A Helical Minibinder against a NUDIX Domain-Containing Protein, Substitution by Substitution

The target is a NUDIX domain-containing protein from Candidatus Saccharibacteria.

Target sequence: MGYVGSYVWQLSQKVGDKKLLTTTVDVLPVDKAGRVKLIYAKAFDRWSTVGGHVEEGDSYASAALHELREEAGITAHASDLELFATQSGPGRVYHYPDGDTQAFTVVFCLKQWQSEASHTDTEEVATGQRFSLDEALQLNTNDATRQILTAYQRYSETGVVQMIEER

Starting binder: MSEYEELKLKLVKIVEKHPAEIIKEAEKYLKENPGATSLEAYIEAAYKLMKQNPEEYKKDLEVIKKLKKLLQ

Backbone model:
């Protein structure tokens, strides 16, 4: 389901121009060769991580698994999700025509999964592709995605969970 | 629902018809105009796209022009 009709959209209709604080998840599937799977976000004409808003009734894990299945065609166990970063701050804002949101994000990587569909093209997302980290950093993405990729690189080298601060 | 709220909803629906073009222009406008609101940016972005073919977008242009007048 797109933006209109979503939980966030419904709340924005009730609060007018007041900025909403929202909860989101992002997931970075990483294969055994170290390549990351990204999806193409059609509305933004750019590559993005798998992700979306945490909906009513979800946990971080269930939201991540739902987005993995819907956007990447990946079925996985919650126990395979590995938290490697958080991303937040006053600069983490989404600009909608009817109001802004400020997102608070938990970021997972996923290094193994049960299955992966070969085709996941929808109205909002084109079927994902795999890239080396170096390739992914050169793609047309937004700053938030580049920060996630950079954080993963540091996490993979150090084992230290990253706190991404968007000022 | 007020006229202002109805027009904002119509703007959201206009953006949904041409999301890649309008979002790209709105993001550019916000970057070039740091004091602008998101609403102003999307109004200007949609206007720029639609004035290029005013007969095709006649109804949508009416919405955009009303919003521009209300924000003056």
């Amino acid at each position: 389901m797109g933006y209109v009709g979503s939980y966030v959209w419904q709340l924005s209709q009730k609060v007018g121009d007041k900025k909403l604080l929202t909860t989101t998840v992002d997931v970075l599937p990483v294969d055994k060769a170290g390549r990351v799977k990204l999806i193409y976000a059609k509305a933004f004409d750019r590559w993005s991580t798998v992700g979306g808003h945490v909906e009513e009734g979800d946990s971080y894990a269930s939201a991540a698994l739902h987005e993995l299945r819907e956007e990447a065609g990946i079925t996985a166990h919650a126990s395979d999700l590995e938290l490697f970063a958080t991303q937040s701050g006053p600069g983490r804002v989404y600009h909608y025509p009817d109001g802004d949101t400020q997102a608070f994000t938990v970021v997972f990587c996923l290094k193994q999964w049960q299955s992966e569909a070969s085709h996941t093209d929808t109205e909002e997302v084109a079927t994902g592709q795999r890239f080396s980290l170096d390739e992914a950093l050169q793609l047309n993405t937004n700053d938030a995605t580049r920060q996630i990729l950079t954080a993963y690189q540091r996490y993979s080298e150090t084992g230290v969970v990253q706190m991404i601060e968007e000022r | 629902m007020s006229e202002y709220e109805e027009l904002k909803l119509k703007l959201v629906k206009i953006v949904e018809k041409h999301p890649a073009e309008i979002i790209k222009e709105a993001e550019k406008y916000l970057k070039e105009n740091p004091g602008a609101t998101s609403l102003e940016a999307y109004i200007e972005a949609a206007y720029k796209l639609m004035k290029q073919n005013p007969e095709e977008y006649k109804k949508d242009l009416e919405v955009i022009k009303k919003l521009k007048k209300l924000l003056q």

None of these binders has been made or tested; the structures and the binding effects alike are computed.

1. The variant A20N/Y42H changes helix 2 and helix 3 of the starting design, which serves as the working design. It scores below it and is set aside. Binder A20 makes only slight contact with target K42, A43 and D45, and N20 does little more. Binder Y42 hydrogen-bonds to the backbone of target H95 and lies against Y96 and P97; H42 touches only H95 and P97. Losing that hydrogen bond may contribute, though the two substitutions cannot be separated.

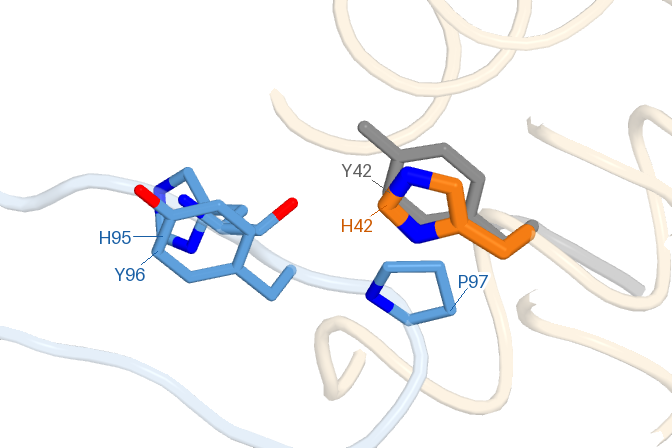
Close-up of Y42H with target residues H95, Y96 and P97; the old side chain is gray, the new one orange and the target blue. These views use one predicted model apiece and draw its polar contacts as dashes; the description keeps to bonds found in a majority of the models.

2. V15I/E27D pairs a substitution in helix 1 with one in helix 2. It is strongly disfavored by the calculation, so V15 and E27 stay. In the working design, binder V15 rests against target P97, and E27 forms a salt bridge with R46. The new side chains have no dependable modelled position. Aspartate keeps the negative charge but is shorter than glutamate, so it may reach R46 less well; the part played by V15I is unknown.

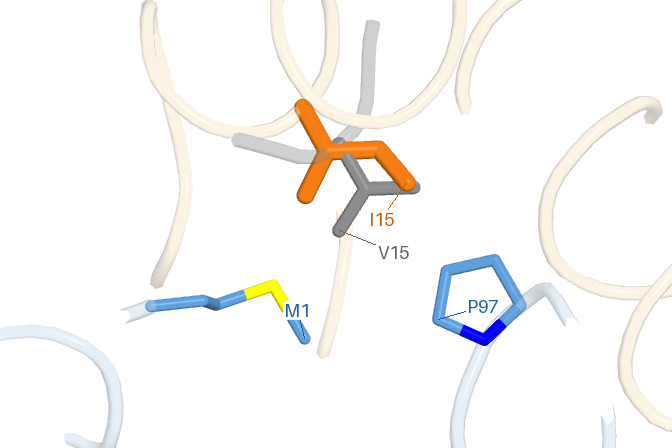
Close-up of V15I with target residues M1 and P97.

3. K8H/I23L alters helix 1 and helix 2. It scores far below the working design, which is unchanged. Binder K8 forms a salt bridge with target D17, while I23 sits against A43 and F44. Neither replacement is placed reliably. Histidine is often neutral, so it is probably a weaker partner for D17 than lysine. Leucine is as nonpolar as isoleucine, and nothing here shows how I23L behaves alone.

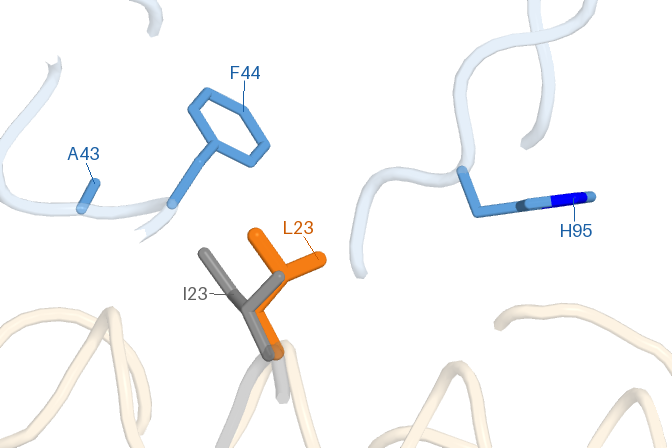
Close-up of I23L with target residues A43, F44 and H95.

4. I23L/E27D makes two substitutions on helix 2. It is predicted to weaken binding, and neither is kept. Binder I23 covers target A43 and F44, and E27 pairs with the positive charge of R46. The model gives no trustworthy position for L23 or D27. The shorter reach of aspartate toward R46 is again a plausible cost, but the result belongs to the pair.

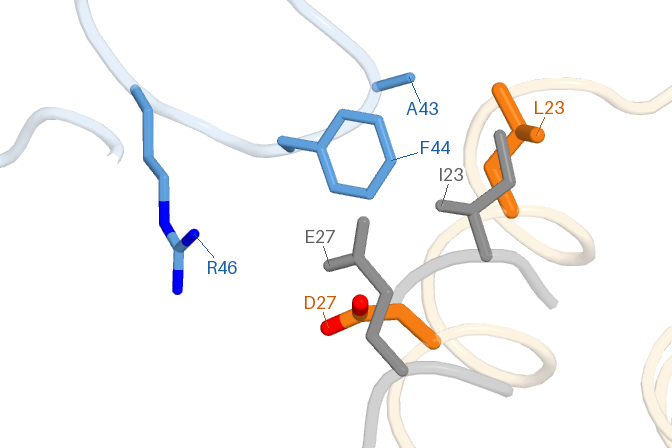
Close-up of I23L and E27D with target residues A43, F44 and R46.

5. K10E/Y42H joins a charge reversal in helix 1 to a substitution in helix 3. It scores level with the working design, which is retained. Neither K10 nor E10 has a lasting contact with the target. H42 gives up Y42's hydrogen bond to the H95 backbone and its contact with Y96, but still lies against target H95 and P97. Nearby, binder S38 trades hydrogen bonds to H95 and D100 for one to the Y96 backbone. That exchange may help offset the loss at position 42.

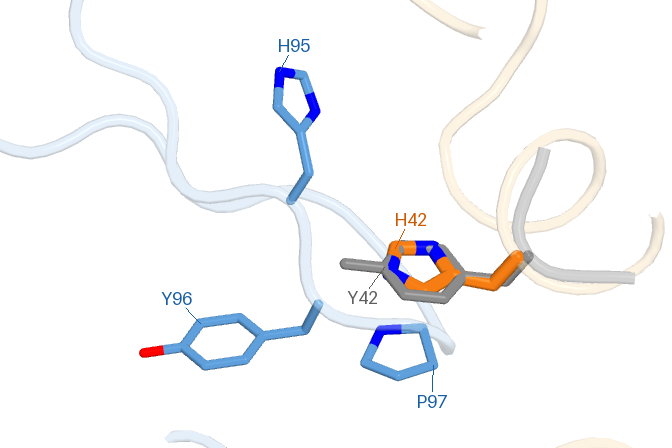
Close-up of Y42H with target residues H95, Y96 and P97.

6. I23V/S38N affects helix 2 and helix 3. It is expected to reduce affinity, and the working design stands. Binder I23 contacts target A43 and F44; S38 hydrogen-bonds to H95 and D100. The modelled positions of V23 and N38 are too uncertain to interpret. Valine is smaller than isoleucine and may cover A43 and F44 less fully. Asparagine is still polar but bulkier than serine, and its separate effect is unresolved.

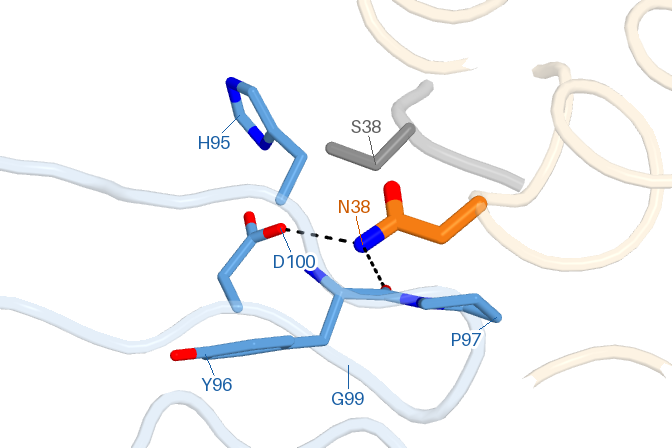
Close-up of S38N with target residues H95, Y96, P97, G99 and D100.

7. A20V/I23S puts a larger nonpolar side chain at one helix 2 position and a small polar one at another. It scores far below the working design and is not adopted. Binder A20 only grazes target K42, A43 and D45, whereas I23 makes nonpolar contact with A43 and F44. Neither new residue can be located with confidence. Serine probably gives up much of the nonpolar cover at A43 and F44, although A20V could also contribute.

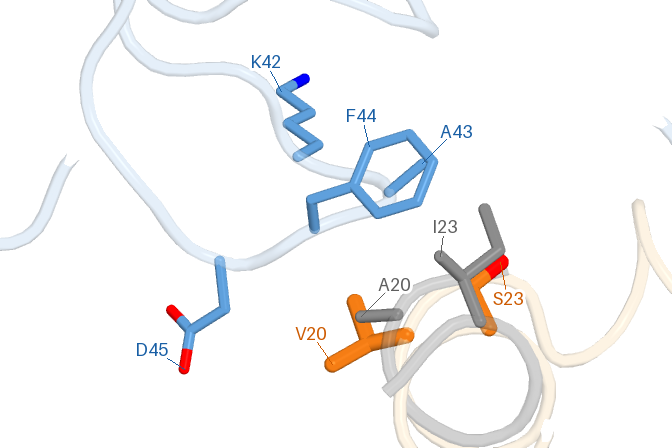
Close-up of A20V and I23S with target residues K42, A43, F44 and D45.

8. P19L/T37S changes the start of helix 2 and the loop before helix 3. The calculation disfavors it by a wide margin, and both original residues remain. Binder P19 lies against target A43; T37 has no steady contact with the target. The replacements lack a reliable placement. Leucine is also nonpolar, so lost polarity or charge cannot explain the result, and the contacts leave the cause open.

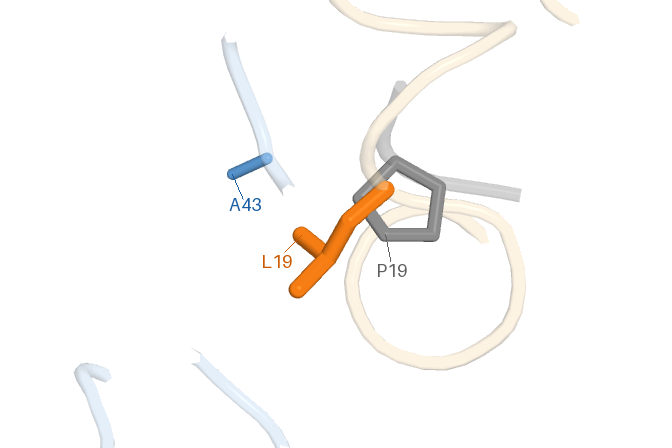
Close-up of P19L with target residue A43.

9. E16N/K24D removes a negative charge from helix 1 and reverses a positive one in helix 2. It is predicted to weaken binding greatly, so the working design keeps E16 and K24. Binder E16 sits against target V4, and K24 forms a salt bridge with D45. The new residues are not positioned dependably. Aspartate at 24 would bring a negative charge toward the negative D45, a likely penalty, but E16N is not tested separately.

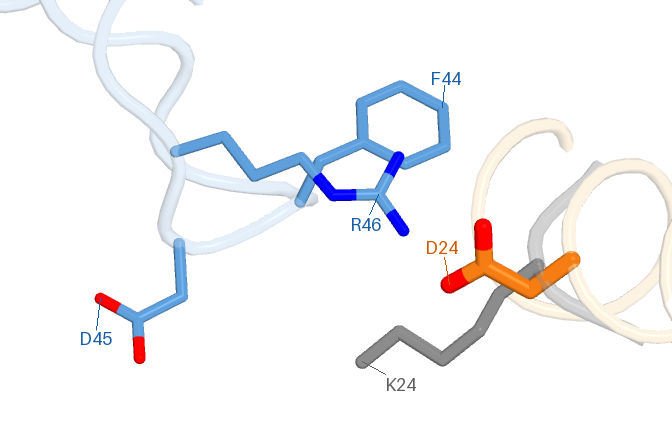
Close-up of K24D with target residues F44, D45 and R46.

10. E16L/Y42W places nonpolar leucine in helix 1 and bulky tryptophan in helix 3. It scores far below the working design, and neither substitution is carried forward. Binder E16 touches target V4, while Y42 hydrogen-bonds to the H95 backbone and packs against Y96 and P97. No firm position emerges for L16 or W42. Tryptophan is larger than tyrosine and may fit poorly there, though E16L could be responsible instead.

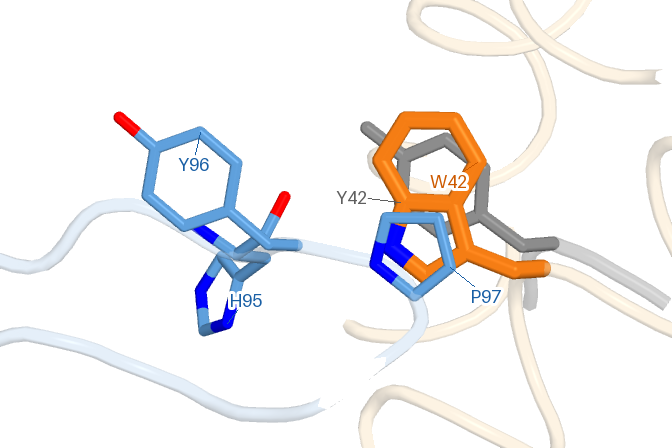
Close-up of Y42W with target residues H95, Y96 and P97.

11. I23L/Y42H combines substitutions in helix 2 and helix 3. It is favored by the calculation, and both enter the working design. L23 keeps the contacts with target A43 and F44; H42 touches H95 and P97, without Y42's contact with Y96 or hydrogen bond to the H95 backbone. Binder K24 and E27 now also lie against F44, while P19 loses A43 and S38 loses its hydrogen bonds to H95 and D100. The added contacts around F44 may outweigh those losses. The credit belongs to the pair, since each substitution failed to help in other company.

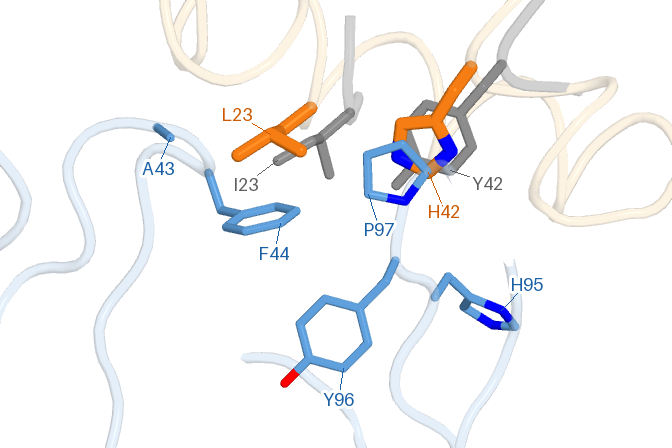
Close-up of Y42H and I23L with target residues A43, F44, H95, Y96 and P97.

12. E16R/L30V changes helix 1 and helix 2 of this updated working design. It scores far below it and is dropped. Binder E16 now hydrogen-bonds to the backbone of target V4 as well as packing on it, and L30 lies against H95. The model does not settle R16 or V30. Arginine reverses the charge at 16 and may not replace glutamate's contacts, but valine's smaller size at 30 could matter too.

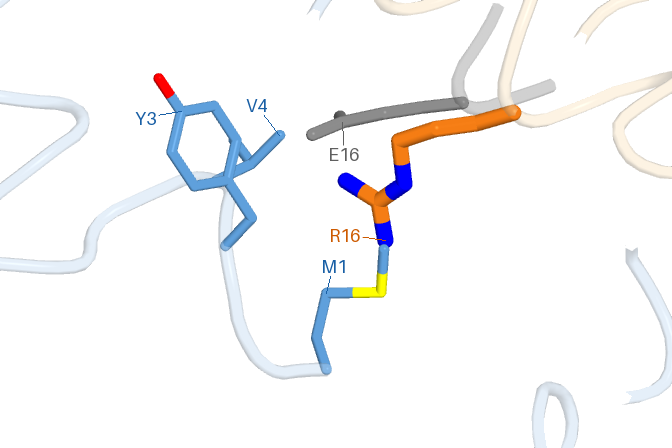
Close-up of E16R with target residues M1, Y3 and V4.

13. L9K/E16D makes two substitutions in helix 1. It is predicted to strengthen binding, and the working design takes up both. Binder L9 contacts target W9, whereas K9 contacts the polar Q13. D16 keeps glutamate's contact with V4 but not its hydrogen bond to the V4 backbone. The polar match between K9 and Q13 may help; the contacts at 16 alone would not suggest a gain.

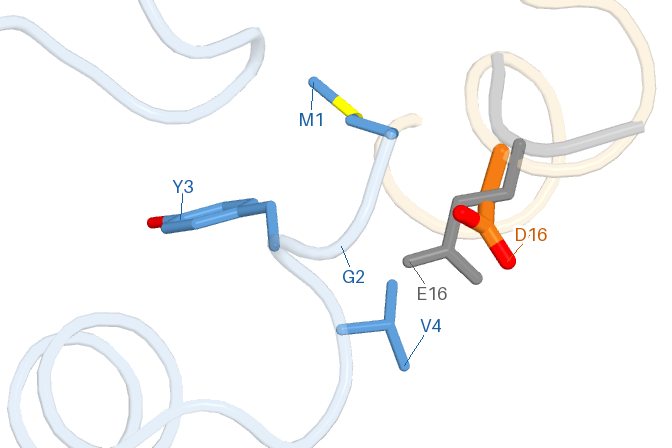
Close-up of E16D with target residues M1, G2, Y3 and V4.

14. V12L/E27W enlarges a nonpolar side chain in helix 1 and replaces a charged one in helix 2. It is strongly disfavored by the calculation, leaving V12 and E27 in place. Binder V12 sits against target Y3 and D98; E27 contacts F44 and forms a salt bridge with R46. Neither new side chain is modelled securely. Tryptophan has no charge to pair with R46, a probable loss, while the effect of V12L stays unresolved.

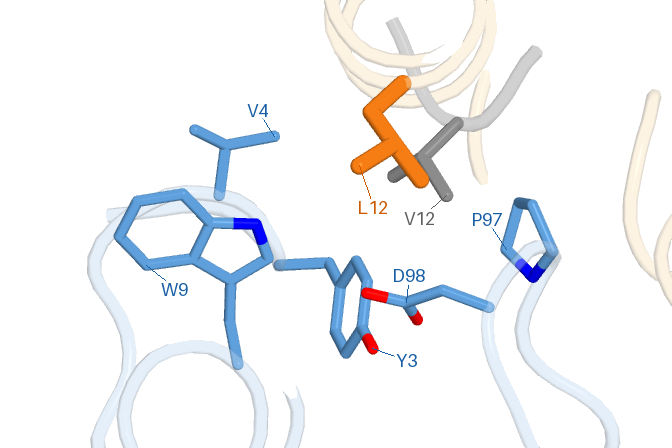
Close-up of V12L with target residues Y3, V4, W9, P97 and D98.

15. K9R/A20N alters helix 1 and helix 2. It scores above the working design, and both substitutions are carried forward. K9 simply lies against target Q13; R9 keeps that contact and hydrogen-bonds to both the side chain and the backbone of Q13. A20 barely meets A43, whereas N20 hydrogen-bonds to the A43 backbone. These added polar contacts plausibly account for the gain, but how much each contributes is unknown.

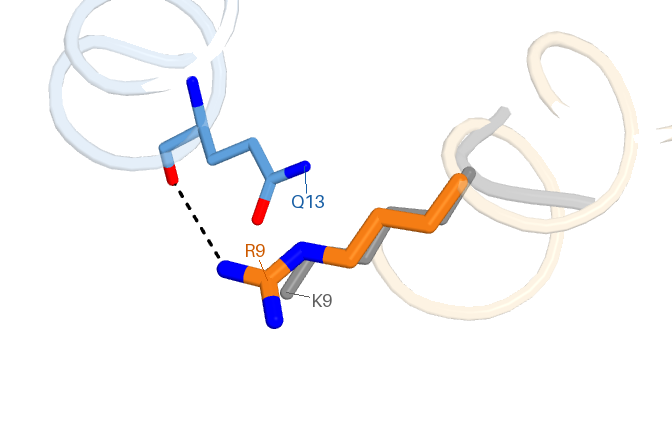
Close-up of K9R with target residue Q13.

16. R9K/L23A restores lysine in helix 1 and shortens a nonpolar side chain in helix 2. It is expected to reduce affinity, so R9 and L23 remain. K9 still touches target Q13 but loses both hydrogen bonds. A23 keeps F44 and loses A43, and binder K24 no longer packs against D45. New contacts from V12 to P97 and from N20 to A43 do not make up the difference. Reduced polar contact at Q13 and reduced nonpolar cover at A43 may both contribute.

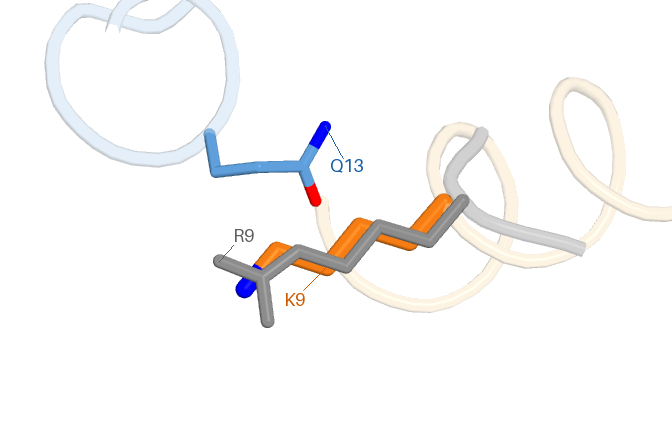
Close-up of R9K with target residue Q13.

17. V12S/L23F brings a small polar residue into helix 1 and a large aromatic one into helix 2. It scores far below the working design and is rejected. S12 still touches target Y3 and gains a hydrogen bond to D98. F23 leaves A43 and F44 for Y96, while binder Y4 loses its contacts with D17. D16 gains contacts with G2 and Y3, yet the prediction still falls. Losing the nonpolar contacts at A43 and F44 is a likely cause, though V12S may add to it.

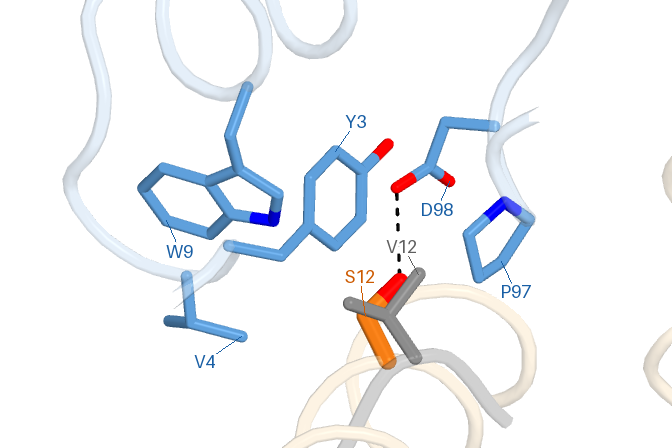
Close-up of V12S with target residues Y3, V4, W9, P97 and D98.

The overall best design is therefore the one reached with K9R/A20N. It differs from the start by L9R, E16D, A20N, I23L and Y42H, and is predicted to bind far better.

Final binder: MSEYEELKRKLVKIVDKHPNEILKEAEKYLKENPGATSLEAHIEAAYKLMKQNPEEYKKDLEVIKKLKKLLQ

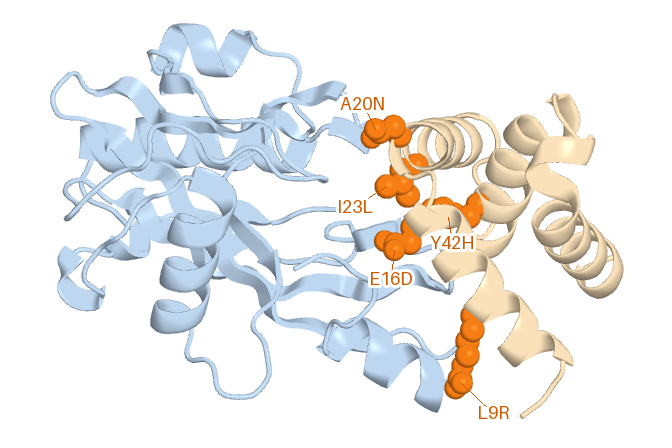
The whole final complex, with the target pale blue, the binder pale orange and the side chains that differ from the start shown as orange spheres.

For this target, the predictions favor matching charge along the binder's first two helices. K8 faces D17, K24 faces D45 and E27 faces R46; every variant that changes one of these scores lower, always alongside another substitution. Position 23 favors a mid-sized nonpolar side chain against A43 and F44. Leucine succeeds only together with H42, while variants with valine, alanine, serine or phenylalanine there all score lower. V12, V15 and L30 provide further nonpolar contact, and the changes tried at each give poor results in combination.

Polar side chains suit the edges: R9 at Q13, N20 at the A43 backbone and S38 at the Y96 backbone. Position 16, beside V4, appears to favor a short acidic residue, since asparagine, leucine and arginine all appear in variants that score far lower. Position 42 accepts histidine in some combinations, whereas the variant with tryptophan fares badly. What to avoid is reversed charge opposite D45, lost charge opposite R46, and side chains at 23 that are polar, too small or too bulky. E5 also leaves a negative charge near D17, an unfavorable feature that no variant here addresses directly.